User: The target is an ACT domain-containing protein from Pseudomonadota: MPAISNLPTLLAAMAPVLRPGVFVFCEMPELDGPTLAELSPVVVVQEGEAVTVVVSQDVAVAHGLTFGPAMRMISLTVHSALEAVGLTAAFATALAEAGVGANVVAGSRHDHIFVPEHQAEEAMTALKALQARSRG

The starting nanobody is: EVQLVESGGGVVQPGGSLRLSCAASGSISDDNIMAWYRQAPGKQRELVALINSGGISFSADSVKGRFTISRVNAKDTVYLQMNSLRPEDTALYYCYMALIYGEYEDDYWGQGTLVTVSS

Modelled complex:
């Protein structure tokens, strides 16, 4: 499917989906192949001095990892181009106006947003309202 | 399949109040949103307010502090309380519902109820 880069089209077609599961951010000194396979992280960021992984909370507990606050993952199901301008600014602004902290990871097809578990419903409503305003 | 029936529109003086109602009937998913849109003559249709099934709501900046959206899930009914009405609020008001099935949505529109604010 072709990627969309036109901002009004992206916002109108944006379909936020709250993914099942609770995720946590963990810092690790390093990440080897066997550990990667066991953890099955949804995000890996190599930061030089450490590796950040985002894993399900159950997995983090089972492996004795230290982790931050519980998060939920929201995916924007529209296929957005990586070079598209303004999409991240628009939804980050909508979330900020709703008082929701957003941790954004751009995928090659979709944007993914990690929000505090207790704010997941507020985040979804803010994003649905952003989409609804842009459909008009 | 869902049907939406609006009521409560009418003619009112500036500063007055109206309460719009929209009753939904049919096969309604637990995960849904309801909203009010409006369209003034010569203008594009715009979102007024939106509310999810859990009661979390949003209102457009132009109506914040004056309009309140609410819903009664047992009756599948959404309301728009409109206070401090202005001539600019004159529009055809549409009820909207989106039924949410994961990544897919089915959306439905009412026929609209007219609100006229004039002295």
């Amino acid at each position: 499917m072709p990627a969309i880069s036109n901002l009004p089209t992206l916002l109108a077609a944006m379909a936020p989906v709250l993914r099942p599961g609770v995720f946590v951010f963990c810092e690790m000194p390093e990440l080897d192949g066997p550990t990667l396979a066991e953890l099955s992280p949804v995000v890996v960021v190599q930061e030089g001095e450490a590796v950040t992984v985002v894993v399900s909370q159950d997995v983090a507990v089972a492996h004795g990892l230290t982790f931050g606050p519980a998060m939920r993952m929201i995916s924007l199901t529209v296929h957005s181009a990586l070079e598209a301008v303004g999409l991240t600014a628009a939804f980050a602004t909508a979330l900020a106006e709703a008082g929701v902290g957003a941790n954004v990871v751009a995928g090659s097809r979709h944007d993914h947003i990690f929000v505090p578990e207790h704010q997941a419903e507020e985040a979804m409503t803010a994003l649905k309202a952003l989409q609804a305003r842009s459909r008009g | 399949e869902v049907q939406l029936v609006e009521s409560g529109g009418g003619v009112v003086q500036p500063g007055g109040s109206l309460r719009l109602s929209c009753a939904a009937s049919g096969s309604i998913s637990d995960d849904n949103i309801m909203a009010w849109y409006r369209q003034a003559p010569g203008k594009q249709r715009e979102l007024v307010a939106l509310i999810n099934s859990g009661g979390i709501s949003f209102s457009a900046d132009s109506v914040k502090g004056r309009f309140t959206i609410s819903r009664v899930n047992a009756k599948d009914t959404v309301y728009l309380q409109m206070n401090s009405l202005r001539p600019e609020d004159t529009a055809l008001y549409y009820c909207y519902m989106a039924l949410i099935y994961g990544e897919y949505e089915d959306d439905y529109w009412g026929q609209g109820t007219l609100v006229t604010v004039s002295s």

Model: All structures and binding outcomes here are computed, and none is measured.

User: Numbering sequentially along each chain, the binder's CDR3 has Y96 hydrogen-bonded to target R135, and E105 salt-bridged to target K128 and R135. What does Y96->Q/E105->W do?

Model: The predicted effect is strongly negative, and the starting design remains the baseline. The mutant has no reliable binding pose. Losing the acid between two positive side chains is a plausible cause, but either mutation could contribute.

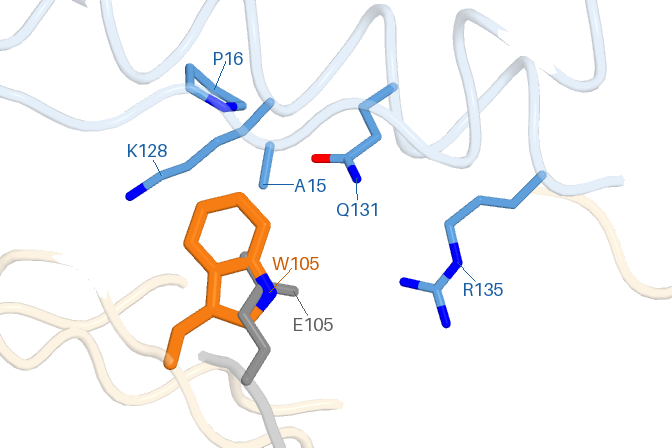
E105->W is shown near target K128, Q131 and R135, with the old side chain gray, the new one orange and target residues blue. Only one of the repeated predictions is pictured each time, with dashes for its possible hydrogen bonds; the text counts only contacts that most of the models share.

User: What about S57->L/E105->W? S57, in CDR2, only grazes target T125, while E105 holds those salt bridges.

Model: Predicted affinity falls sharply, and the binder cannot be placed with confidence. Both mutants so far put a bulky, neutral ring at 105, which casts suspicion on that mutation without isolating it.

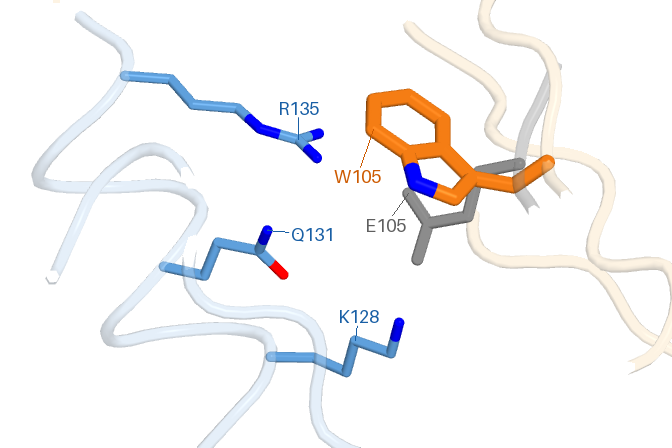
E105->W is laid onto the baseline pose beside target K128, Q131 and R135.

User: I56, in CDR2, rests against E121, E122 and T125 on a target helix. How does I56->Y fare?

Model: This mutant is predicted to bind much worse. No trustworthy pose emerges, so I can only infer that the long phenol side chain fits poorly where compact isoleucine sits.

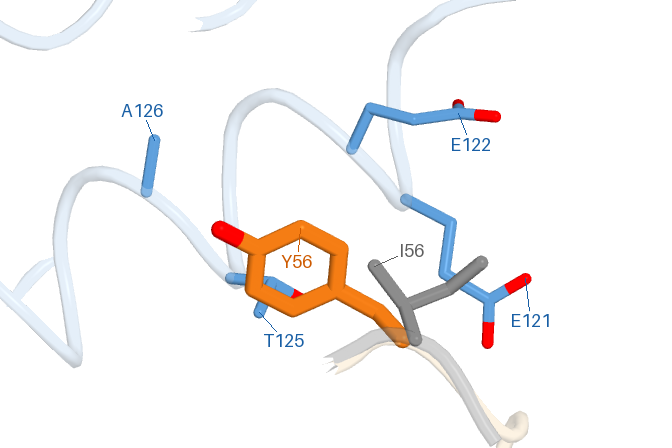
I56->Y is overlaid on the baseline pose near target E121, E122 and T125.

User: Also in CDR2, G54 brushes target E121, and S57 brushes target T125. What happens with G54->E/S57->K?

Model: The modelled interface deteriorates severely, leaving no dependable arrangement to inspect. Glutamate might repel target E121, or the loop might need glycine's flexibility, though the lysine could also be responsible.

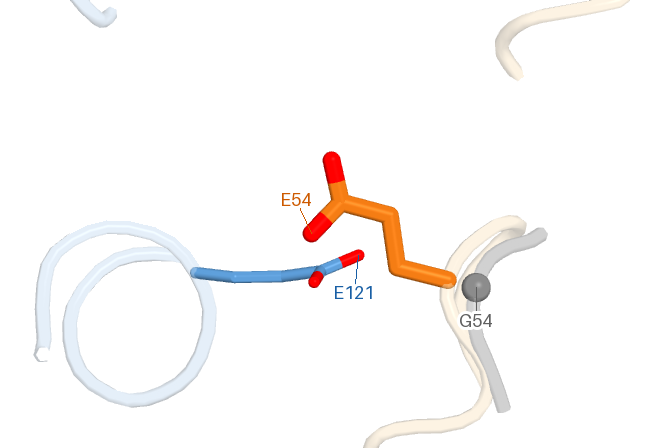
G54->E is superimposed on the baseline pose next to target E121.

User: In CDR3, I100 hardly reaches target K128, while E103 lies against target V17 and T77 and forms a salt bridge with R19. What about I100->Q/E103->D?

Model: Predicted affinity rises, and this mutant becomes the baseline. Q100 hydrogen-bonds to target K128. The shorter D103 gives up V17 but keeps R19 and T77. Elsewhere, binder Y37 gains packing against target G136, and binder Y96 against R135. An amide probably suits the lysine's charged tip better than a hydrocarbon does, although the two mutations cannot be credited separately.

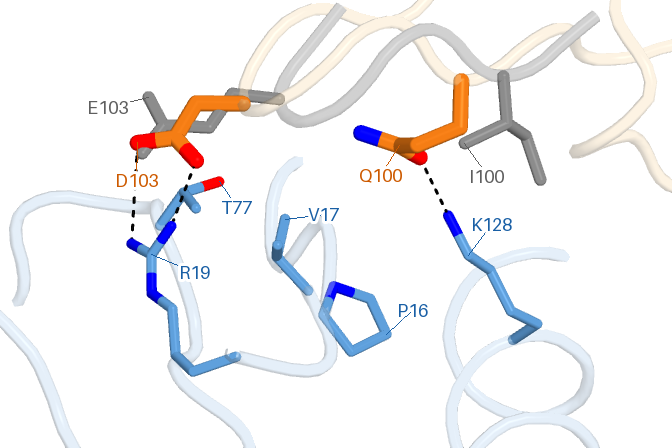
I100->Q/E103->D appears with target V17, R19, T77 and K128.

User: With binder Q100 now bonded to target K128, and E105 still pairing with K128 and R135, what does Q100->I/E105->L do?

Model: It has a large negative predicted effect, with no credible pose. Both mutations remove polar partners of target K128. Since the starting design accommodates isoleucine at 100, the lost charge at 105 seems the likelier main cause.

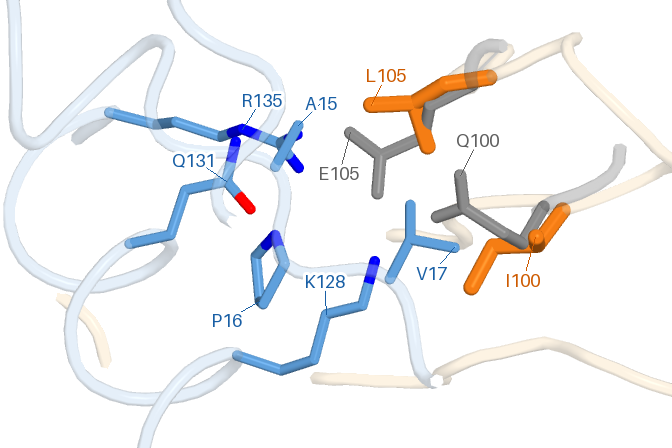
Q100->I/E105->L is laid onto the baseline pose near target A15, K128, Q131 and R135.

User: F58, in CDR2, sits against target A129 and R133, and A98, in CDR3, just reaches target R135. How does F58->Y/A98->L compare?

Model: The modelled interface improves greatly, and both mutations enter the baseline. Y58 keeps the ring's packing and adds a hydrogen bond to R133, while L98 leans on target K128. Binder D107 gains a salt bridge to target R135 and binder E105 meets target A15, although Y96 stops packing against R135. The added hydroxyl and better filling beside the lysine's hydrocarbon stem may both help.

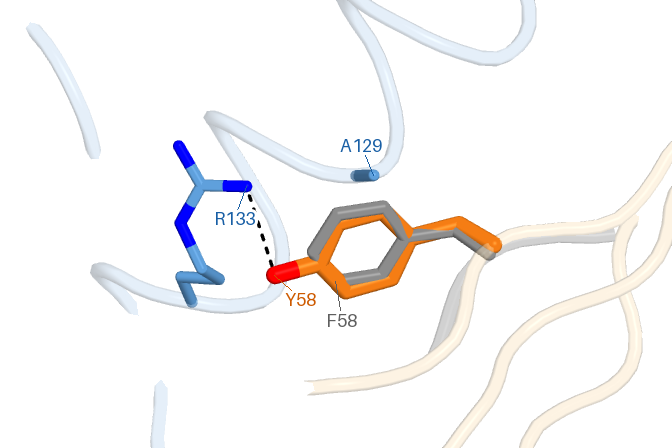
F58->Y is shown with target A129 and R133.

User: Binder I56 contacts target E121, E122 and T125, and L98 now contacts target K128. What comes of I56->F/L98->E?

Model: Predicted affinity drops steeply. F56 touches the same residues and E98 forms salt bridges with target K128 and R135, while binder Y37 loses target G136. These contacts do not readily explain so large a drop. A ring at 56 may fit poorly, as the tyrosine mutant suggests, or E98 may crowd negative charge near binder E105 and D107.

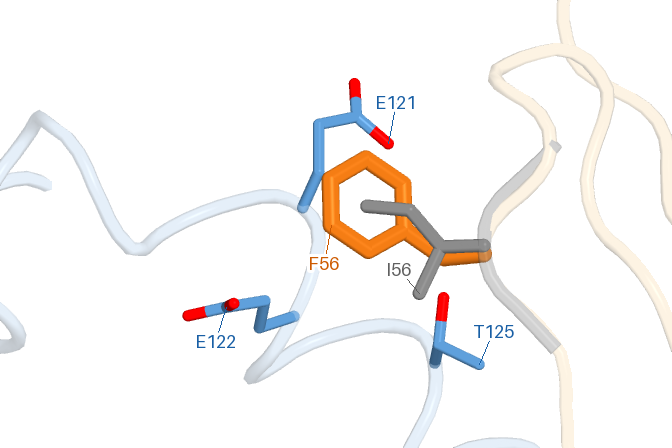
I56->F is shown against target E121, E122 and T125.

User: In CDR1, I33 lies against target K128. What does I33->F do?

Model: The mutant is predicted to bind better and becomes the baseline. F33 retains K128 and also reaches target M124 and T125, though binder L50 loses its packing against target A129. The broad ring probably helps by covering more of the helix's nonpolar surface.

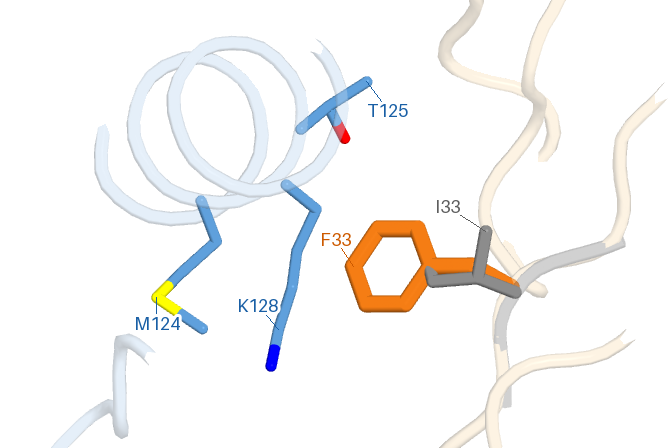
I33->F appears beside target M124, T125 and K128.

User: And F33->Q, replacing the ring that spans target M124, T125 and K128?

Model: The predicted effect is strongly negative, so F33 stays. Glutamine keeps only the K128 contact, suggesting that a flexible polar chain cannot replace the ring's hydrophobic coverage.

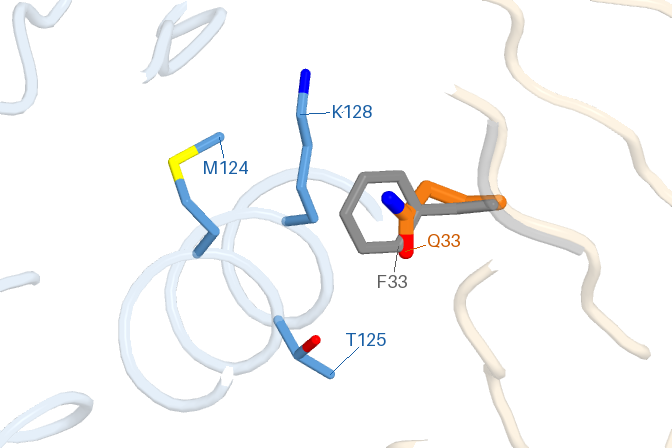
F33->Q is drawn with target M124, T125 and K128.

User: L50, in CDR2, lightly touches target T125, K128, A129 and A132. How does L50->R fare?

Model: Modelled binding is far worse, and the pose becomes uncertain. Light contact need not mean spare room: arginine probably forces a long, charged group against the helix, close to the positive K128.

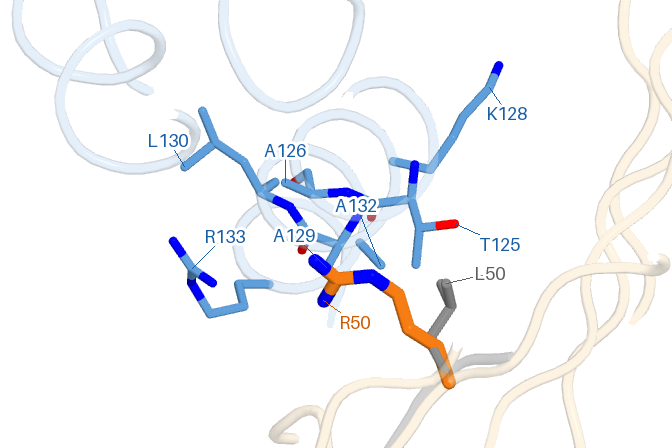
L50->R is overlaid on the baseline pose among target T125, K128, A129 and A132.

User: Binder E105 now touches target A15, hydrogen-bonds to Q131 and forms salt bridges with K128 and R135. What does E105->L do alone?

Model: Predicted affinity falls a long way. Leucine packs against A15 and R135 but makes none of the polar bonds. Elsewhere, binder Y58 loses packing against target R133, L98 loses it against K128, and D103 loses its salt bridge to R19. The glutamate may therefore steady the wider interface.

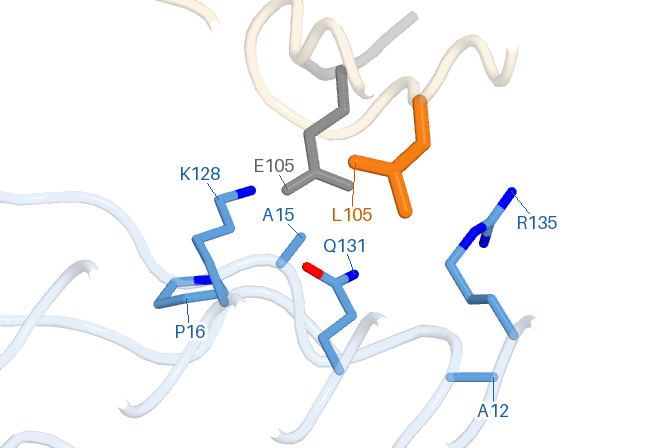
E105->L is shown among target A15, K128, Q131 and R135.

User: What if E105->V replaces that same partner of target A15, K128, Q131 and R135?

Model: The modelled interface deteriorates badly. Valine merely skims A15. With both hydrophobic residues faring poorly, the missing carboxylate is a likelier explanation than leucine's particular shape.

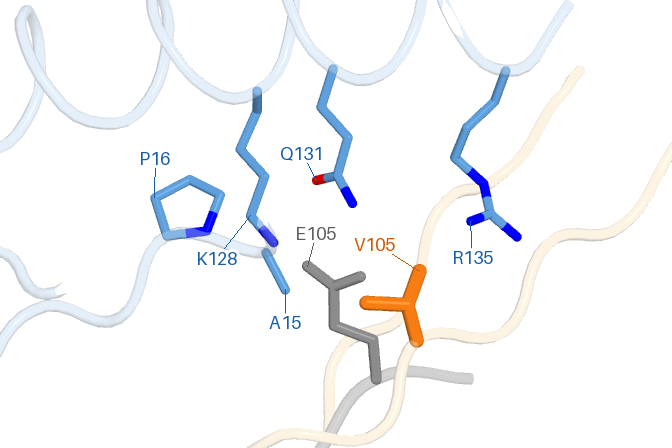
E105->V appears with target A15, K128, Q131 and R135.

User: Binder S57 makes only glancing contact with target T125. What about S57->L by itself?

Model: Predicted binding is essentially unchanged, and the baseline keeps serine. Leucine also only grazes T125, so it apparently adds little. This points to E105->W as the problem in their earlier pairing, although the baseline has since changed.

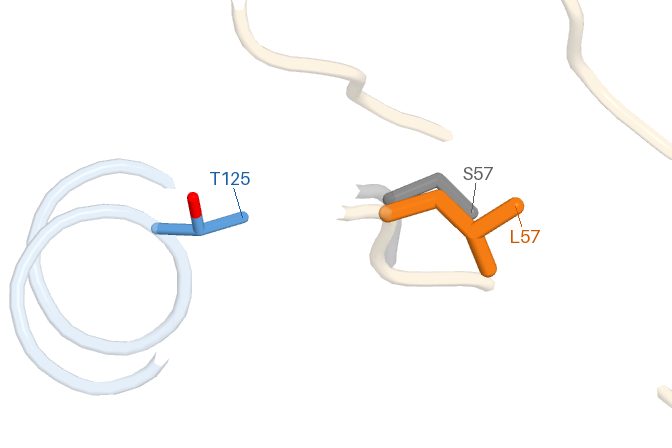
S57->L is drawn beside target T125.

User: Binder L50 sits loosely by target T125, K128, A129 and A132, while L98 presses on K128. What does L50->M/L98->W give?

Model: This mutant is predicted to bind much worse. M50 packs against K128 and A129, and W98 contacts target A132 and R135 instead of K128. Binder L47 loses its packing against A129, and E105 against target A15. The added bulk may shift neighbouring contacts, but neither mutation can be blamed alone.

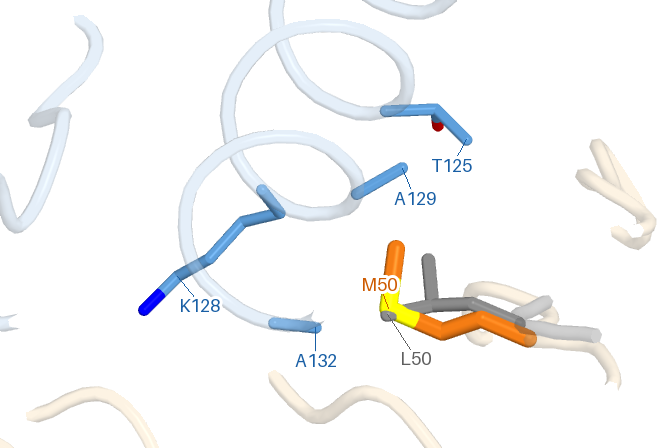
L50->M is shown near target T125, K128, A129 and A132.

User: Binder F33 covers target M124, T125 and K128, and I56 meets E121, E122 and T125. How about F33->K/I56->N?

Model: The predicted effect is heavily negative, with no convincing placement of the binder. Two hydrophobic side chains become polar at once, which probably weakens packing along the helix, and K33 may also repel target K128.

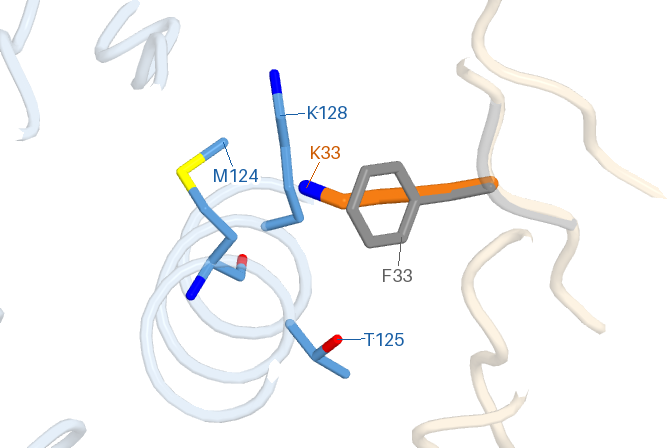
F33->K is superimposed on the baseline pose by target M124, T125 and K128.

User: What does E105->N do, given the glutamate's contact with target A15 and its bonds to K128, Q131 and R135?

Model: Predicted affinity falls sharply. Asparagine scarcely reaches A15 and K128. Polarity alone seems insufficient, and the site probably needs glutamate's charge, its length or both.

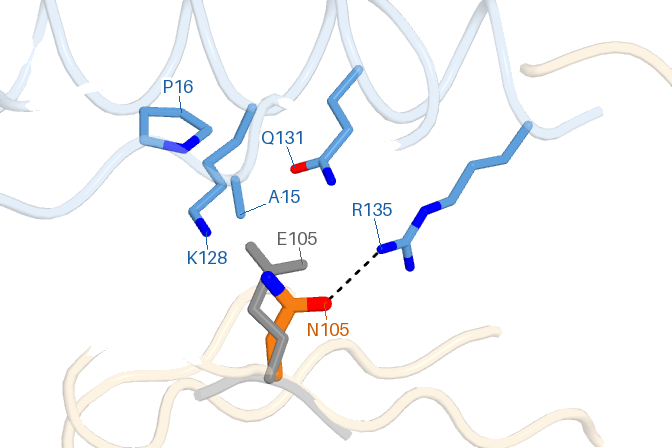
E105->N is drawn among target A15, K128, Q131 and R135.

User: Binder F33 lies across target M124, T125 and K128, and G102, in CDR3, brushes target V17. What happens with F33->H/G102->L?

Model: The modelled interface deteriorates greatly, so the baseline stands. H33 packs against T125 and K128 and hydrogen-bonds to T125, but loses M124. L102 still only brushes V17. Reduced hydrophobic coverage may outweigh the new bond, or replacing glycine may strain the loop.

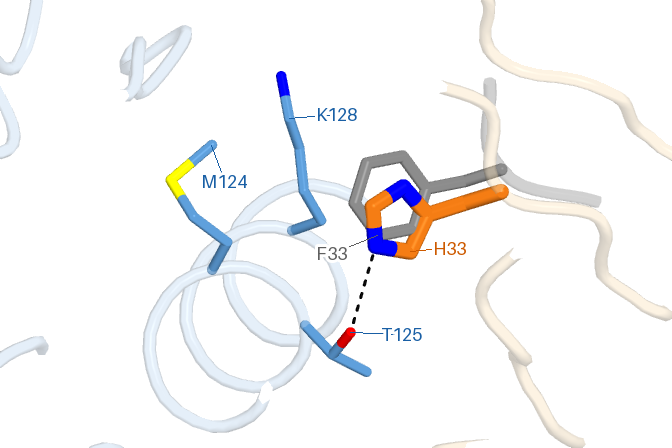
F33->H appears with target M124, T125 and K128.

User: Which design comes out best overall?

Model: The one carrying I33->F/F58->Y/A98->L/I100->Q/E103->D has a confidently modelled interface and is predicted to bind far better than the start. Its sequence is: EVQLVESGGGVVQPGGSLRLSCAASGSISDDNFMAWYRQAPGKQRELVALINSGGISYSADSVKGRFTISRVNAKDTVYLQMNSLRPEDTALYYCYMLLQYGDYEDDYWGQGTLVTVSS

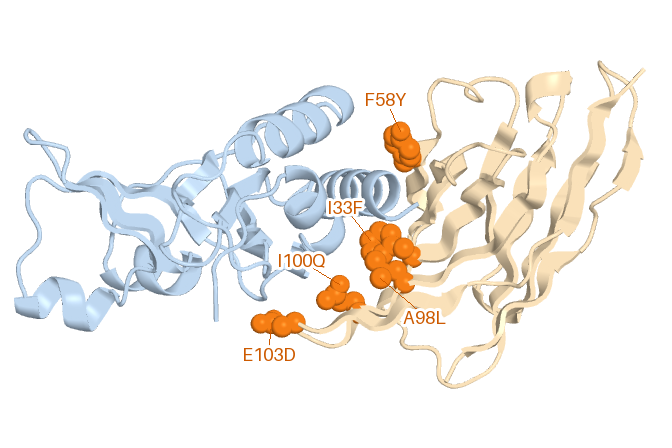
The whole final complex shows the target in pale blue and the binder in pale orange, with side chains that differ from the start as orange spheres.

User: What does this target want from a binder?

Model: The predictions favor acidic and polar CDR3 residues facing the target's positive side chains. The clearest case is binder E105, which engages target K128, Q131 and R135. Around it, binder D107 and Y96 bond to R135, Q100 to K128, and D103 to R19.

Along the target helix, they favor well-fitted hydrophobic groups on the binder: phenylalanine at 33, isoleucine at 56, leucine at 50 and 98, and tyrosine at 58, which also bonds to target R133. The gains at 58 and 98, like those at 100 and 103, are seen only as pairs. Binder N52 hydrogen-bonds to target E121, and framework residues Y37, R45 and L47 together cover target A129, A132, R133 and G136.

The predictions argue against a neutral residue at 105, a polar one at 33, an aromatic ring at 56 and arginine at 50. Extra salt bridges or bulk do not by themselves raise predicted affinity, and the favored mutations add contacts while leaving the existing charge pairs intact.